# Mutating a minibinder against an SCP2 domain protein

The target was an SCP2 domain-containing protein from Alphaproteobacteria.

Target sequence, possibly one domain of the protein: MKFIKNIKKSVNSKTELVNKGKWVTLKFVLGVNEKDFIFTINSGKIVSIEKRKVDTDTGLFKISASLNSWQKHWLHMPPRDFHDLFAMLSKKIVKIEGNILPLMQNLQYFKDIIASIRNDKVND

Starting minibinder: MKEKYRVALQVIDQNGLSPEVKKALIRYLETGKSDEVIEFLKSNNASDKEKGVMELFIRLLKQN

Co-folded model of the target and the binder:
């Protein structure tokens, strides 16, 4: 899934976005269909994104949806109900599991890094 | 749990919530009773974004 590598590049190239997460040092999991991708973040910079190979390799929380749902979220003009992560949560399009305290401490940062590639067609 | 309380207040203040949603969340935080928040979740008086934030708020306060 090439979009996963693009998220790392997109986030790390945006100084304001990295700074927004300057207090964020943790791992979280992005789920896409049945595949889990572990994000390692250090002070707002994405250090690595690795496909989960074993169940014990995990993060503090997991945000998951279908690939089709993520593709809609990443459109330049997302459809209604797909534009905002928390609207997707309330409509049960997205599932959020685990320790949500660090997610809630930094809601906008996590929304922004997940949505970071939305306009990459213009930038690439 | 003072970290949860601090984060809850931050969420109420920093997420563009309507005054009515903010008041319901403050009362939930003060009383431990989620009845008003649950009524907002069932209603058309909160946006889908606000409802998502309210769902996470309930989960935060119930989380160990």

Every structure and outcome here came from a model's prediction, not from an experiment.

Round 1. The starting design, the first incumbent, received V11A, K51L and L56D. Binder V11 had rested on target M104, K51 had grazed S90, and L56 had sat among F86, L89, I100 and M104. (Throughout, residues numbered above 64 are the target's and the rest are the binder's.) The way I see it, the trio was a large predicted loss for binding. The variant could not be placed reliably on the target, plausibly because burying a charged aspartate among greasy side chains is costly.

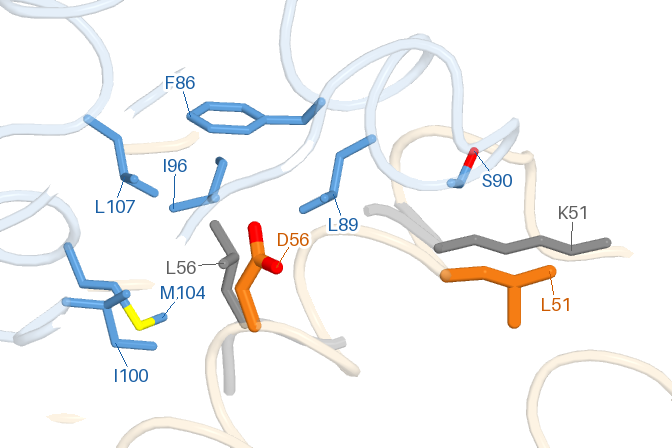
L56D and K51L overlaid on the incumbent's pose near target F86, L89, S90 and M104, with old side chains gray, new ones orange and target residues blue. Each close-up shows one of several predicted models, with close polar atoms joined by dashes; the text counts only contacts that most of the models share.

Round 2. Next came K49F, E55Q and L56M. K49 had lain against target D84, close to the like-charged K111, E55 had skimmed L89 and S90, and L56 had occupied the hydrophobic patch. Once these mutations were made, the modelled interaction was undermined. F49 touched D84 and F86, Q55 stayed peripheral, and M56 added I96 and L103. The extra contacts did not explain the decline.

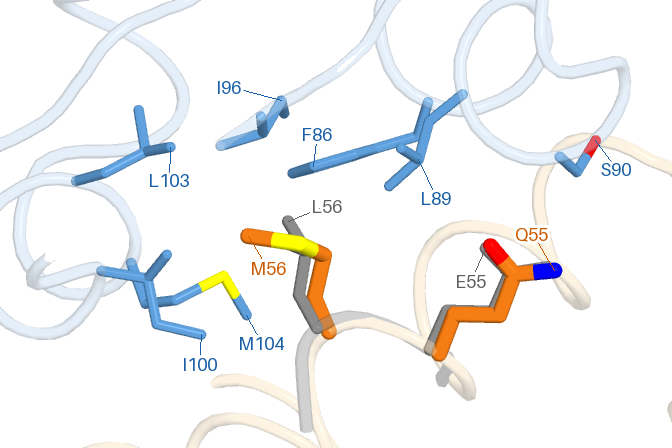
L56M and E55Q beside target F86, L89, S90, I96 and L103.

Round 3. E3V was paired with F57V. E3 had leaned on target L101 and hydrogen-bonded to Q105, while F57 had only brushed M104. Regarding the target, this variant was a better predicted binder than the incumbent, and both mutations were carried forward. V3 kept L101 without the hydrogen bond, and V57 remained marginal. Elsewhere, D48 gained packing on K91, K49 on F86 and L60 on I100, while Q10 lost its bond to Q105 and L56 let go of I100. Valine may suit a leucine neighbour better than glutamate does, but either mutation could have been responsible.

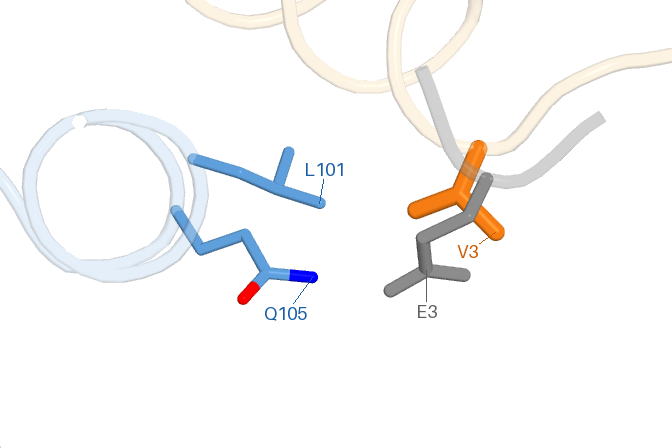
E3V with target L101 and Q105.

Round 4. K49R and E55M replaced a lysine that now touched target D84 and F86 and a glutamate on the fringe of L89 and S90. As I read the prediction, the pair was a heavy loss for binding. The binder adopted a different pose, with R49 on G98 and M55 on M104 and Q105. A new hydrophobic side chain at the rim may have encouraged a competing arrangement.

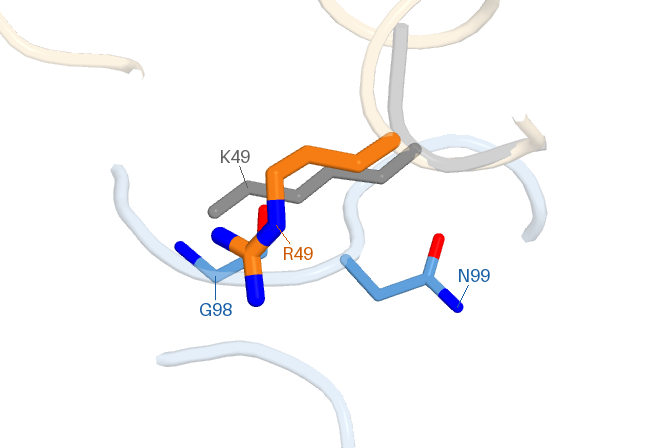
K49R near target G98 and N99, with the incumbent overlaid on the variant's pose.

Round 5. This round combined V3I, L56F and Q63L. V3 had touched target L101, L56 had met F86, L89 and M104, and Q63 had hydrogen-bonded to N99 and the I100 backbone. With all three in place, the computed interaction was badly undermined. The binder sat differently, putting I3 on A87 and S90, F56 on F86, I100 and M104, and L63 on M104. Added central bulk or the loss of Q63's bonds could have prompted the move.

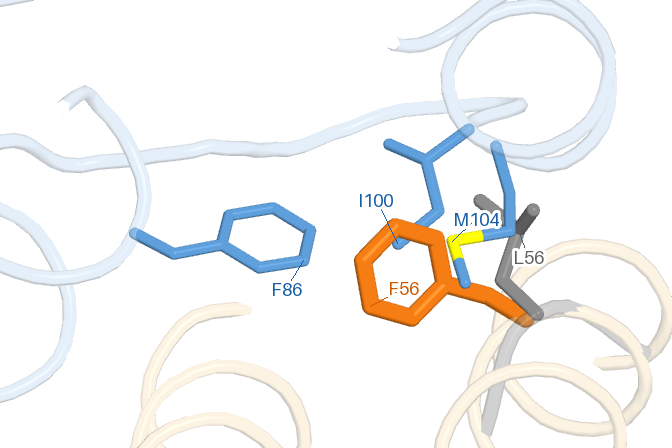
L56F near target F86, I100 and M104, with the incumbent overlaid on the variant's pose.

Round 6. The mutations were K4L, K49P and Q63R. K4 had scarcely reached target L101, K49 had contacted D84 and F86, and Q63 had bonded to N99 and I100. Against this target, the variant was predicted to be a worse binder than the incumbent. L4 took up L101 as V3 lost it, P49 met D84 and A87, and R63 found no lasting partner. The missing hydrogen bonds were a likely cost, and proline may also have disturbed the binder's fourth helix.

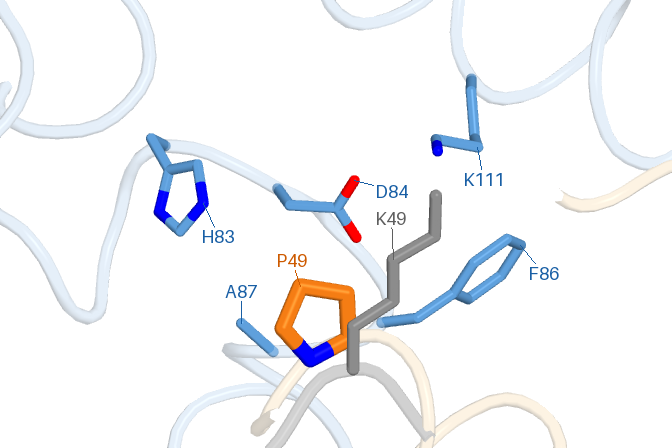
K49P beside target D84, F86, A87 and K111.

Round 7. N15I and Q63T altered two loop residues, one at the edge of target F86 and L107, the other bonded to N99 and I100. To my eye, they were a predicted loss for binding. I15 remained peripheral, T63 made no stable contact, and D48's backbone lost its hydrogen bond to S90. Threonine is polar, but it was probably too short to stand in for glutamine.

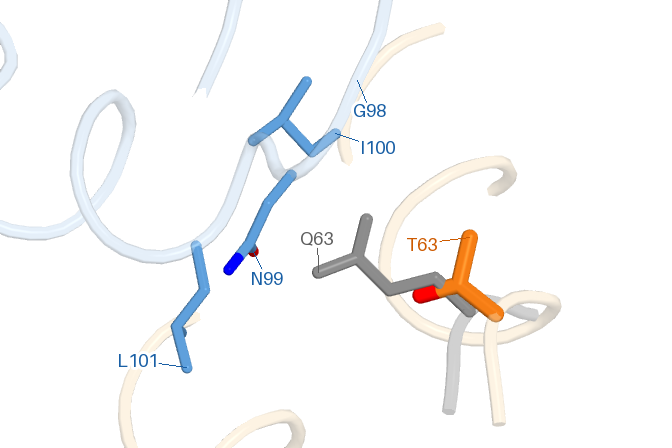
Q63T with target G98, N99, I100 and L101.

Round 8. K4E and Q63E put glutamates where a lysine had grazed target L101 and a glutamine had bonded to N99 and I100. Once both were made, the predicted interaction was severely weakened. E4 had no consistent contact, and E63 only skimmed G98 and I100. Glutamate has glutamine's reach but cannot normally donate a side-chain hydrogen bond, which may have mattered alongside the shift in charge.

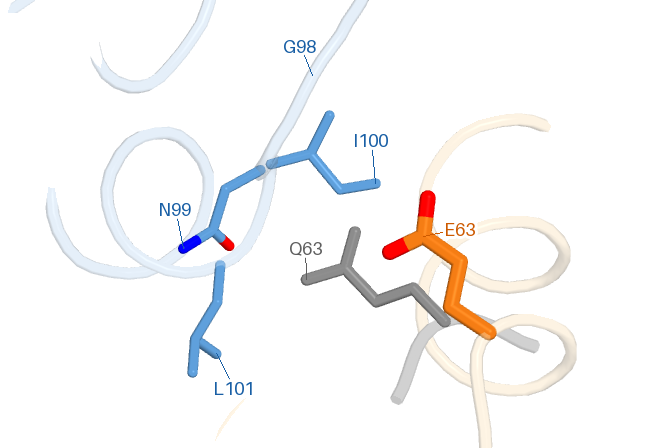
Q63E beside target G98, N99, I100 and L101.

Round 9. L56M was tried with Q63M. L56 had nestled against target F86, L89 and M104, while Q63 had held N99 and I100. As a partner for the target, this variant was expected to be far worse than the incumbent. No trustworthy pose emerged, so there were no new contacts to read. Methionine's inability to reproduce Q63's hydrogen bonds was one possible cause.

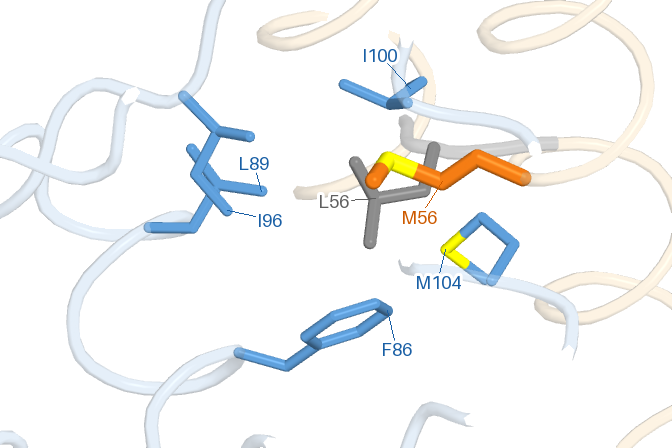
L56M with target F86, L89, I96, I100 and M104.

Round 10. R59L and L60M changed neighbours on the fourth helix. R59 had hydrogen-bonded to the backbone of target I96 and lain on I100, and L60 had covered I100, L101 and M104. In my view, the pair was a loss for modelled binding. Both new residues kept the packing, but the I96 bond disappeared. Q63 also traded its N99 bond for one to the G98 backbone, and L56 picked up I96. The altered polar contacts seemed the likeliest explanation.

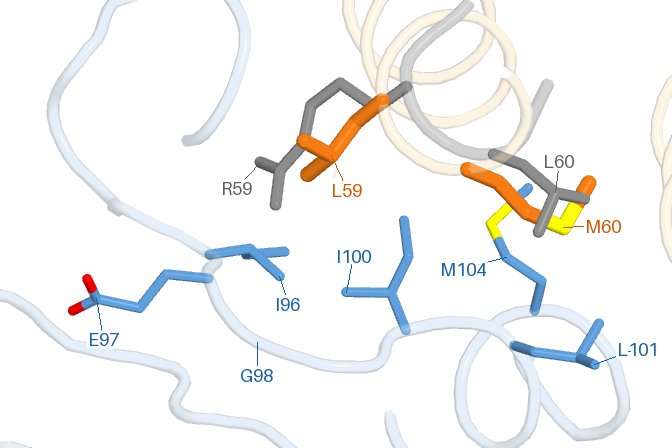
R59L and L60M near target I96, I100, L101 and M104.

Round 11. L56F and L60Y substituted aromatic rings for two leucines that together had spanned target F86, L89, I100, L101 and M104. After these swaps, the predicted interaction was greatly undermined. The model settled on no convincing placement, perhaps because the large, rigid rings did not fit between the helix and the target.

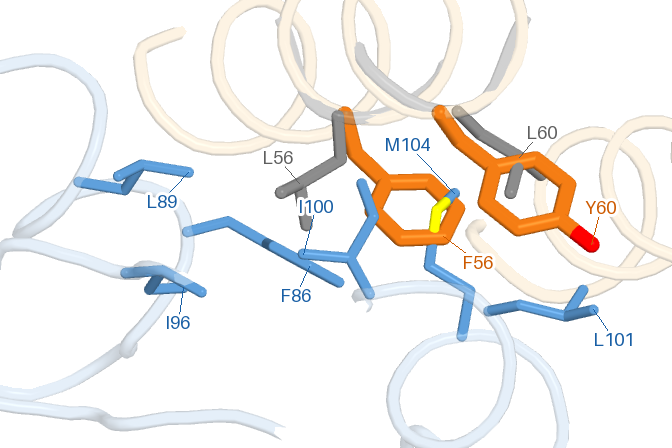
L56F and L60Y overlaid on the incumbent's pose near target F86, L89, I100, L101 and M104.

Round 12. V7T, V53I and L56M came together. V7 had contacted target L101, M104 and Q105, V53 had touched F86, and L56 had met F86, L89 and M104. Regarding the target, the variant was computed to bind better than the incumbent, and it took over with all three mutations. T7 and I53 kept their predecessors' partners, while M56 also reached I96 and I100. D48 lost its S90 bond, and K49 left F86. Fuller hydrophobic packing may have helped, but L56M had also appeared in two losing variants, so it could not take the credit alone.

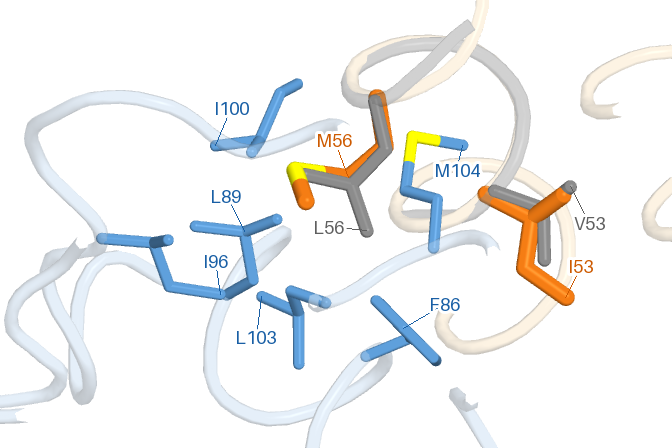
L56M and V53I among target F86, L89, I96, I100 and M104.

Round 13. The new incumbent received T7Y and L60R. T7 had sat against target L101, M104 and Q105, and L60 against I100, L101 and M104. The way I see it, this was a major loss for predicted binding. No dependable complex was found. Tyrosine may have crowded the interface, while arginine would have brought a charge onto a nonpolar surface.

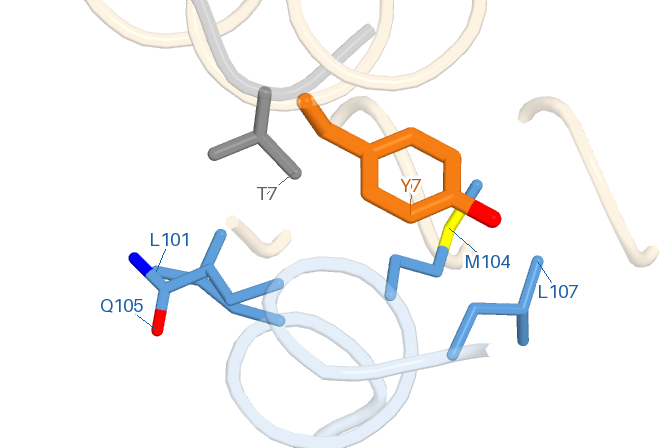
T7Y overlaid on the incumbent's pose near target L101, M104, Q105 and L107.

Round 14. This round introduced N15W, G52I and I53V. N15 had just reached target L107, G52 had hovered by F86, L89 and S90, and I53 had pressed on F86. Once the three were made, the modelled interaction was sharply weakened. W15 settled on F86 and L107, and I52 on L89 and S90, but V53 had no steady partner and D48 came away from A87 and K91. Since valine at 53 had reached F86 in earlier designs, the added bulk nearby may have propped the helix off the target.

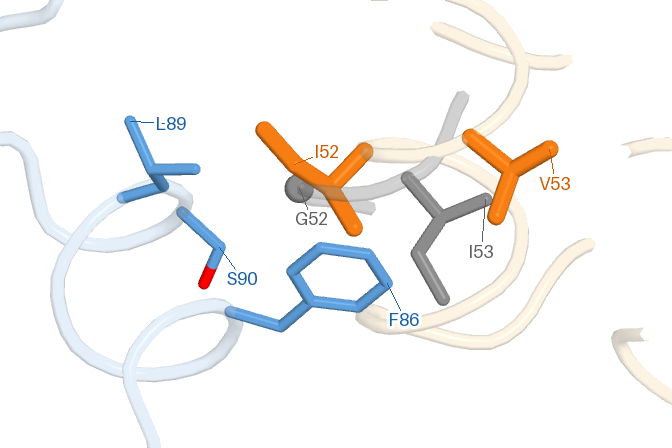
G52I and I53V with target F86, L89 and S90.

Round 15. K51R and R59Y replaced a lysine that had brushed target S90 and the arginine that had bonded to I96 and rested on I100. For this target, the variant was a poorer predicted binder than the incumbent. Y59 lay on E97 and I100 and bonded to the G98 backbone. D48 regained its S90 bond and M56 reached L103, but Q63 abandoned N99 and I100 for G98. As in round 10, the new contacts apparently failed to make up for the original hydrogen bonds.

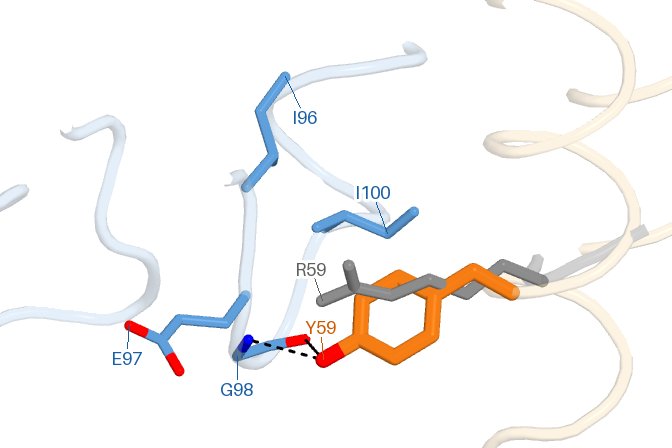
R59Y beside target I96, E97, G98 and I100.

Round 16. I53L and L60V changed a residue touching target F86 and another touching I100, L101 and M104. As I see it, the pair was a non-event for predicted binding, and the incumbent stayed. L53 and V60 kept the same partners, suggesting that these sites tolerated modest changes among aliphatic side chains, at least in combination.

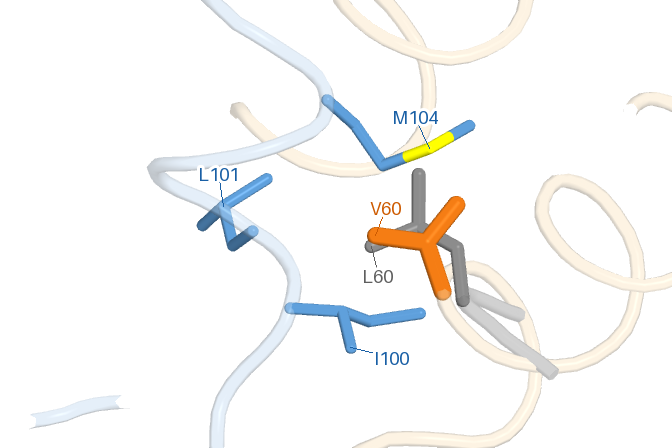
L60V with target I100, L101 and M104.

Round 17. I53Q was combined with M56L. I53 had leaned on target F86, and M56 had spanned F86, L89, I96, I100 and M104. With both mutations made, the computed interaction was deeply undermined. The new residues retained those partners, yet V3 lost L101, T7 lost L101 and M104, and D13 gained a backbone hydrogen bond to M104 and contacts with N106 and L107. Leucine at 56 had served earlier incumbents, so polar glutamine beside F86 was the stronger suspect, though it was never tested alone.

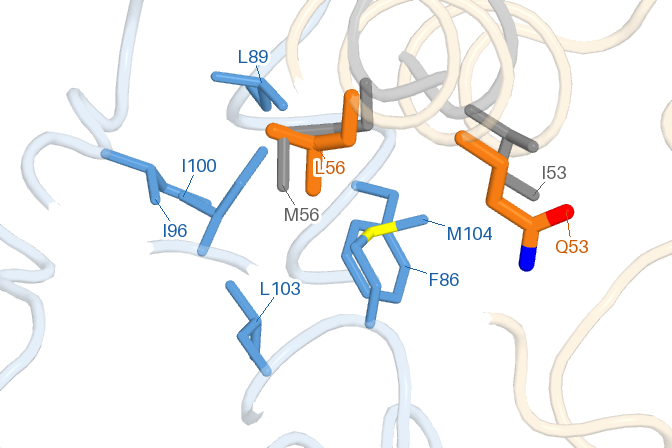
M56L and I53Q among target F86, L89, I96, I100 and M104.

The best design overall came from round 12. It carried E3V, V7T, V53I, L56M and F57V, had a confidently modelled interface, and was predicted to bind far better than the start.

Final sequence: MKVKYRTALQVIDQNGLSPEVKKALIRYLETGKSDEVIEFLKSNNASDKEKGIMEMVIRLLKQN

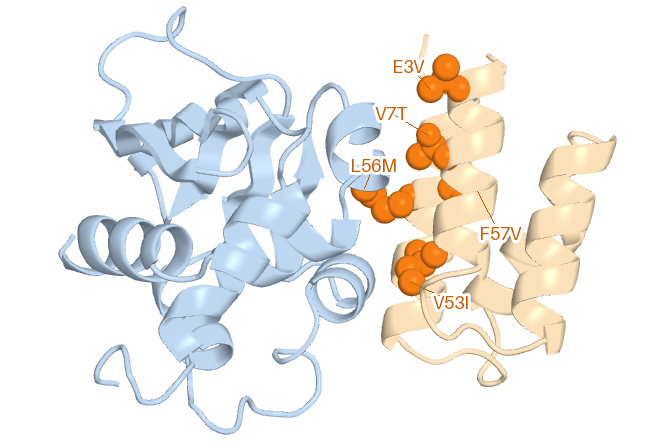
The whole final complex, with the target pale blue, the binder pale orange and side chains that differ from the start as orange spheres.

So what did this target want? The predictions favored a center of medium-sized, nonaromatic hydrophobic residues on the binder's fourth helix. That meant isoleucine or leucine at 53 against target F86, methionine at 56 across F86, L89, I96, I100 and M104 (in the company of T7 and I53), and leucine or valine at 60 against I100, L101 and M104. On the first helix, the compact V3, T7 and V11 covered target L101, M104 and Q105.

Around that center, the predictions favored specific polar residues: arginine at 59 for the target's I96 backbone, and glutamine at 63 for N99 and the I100 backbone. At the other end, binder D48 formed a salt bridge with target K91, and K49 lay against D84. Every variant that replaced K49, R59 or Q63 fared worse, although each carried other mutations too.

With the same caveat, the predictions argued against charge or aromatic rings at 56 and 60, a polar side chain at 53, and added bulk at 7 or 52. Extra contacts alone were a poor guide to predicted binding, especially when they displaced the ones already there.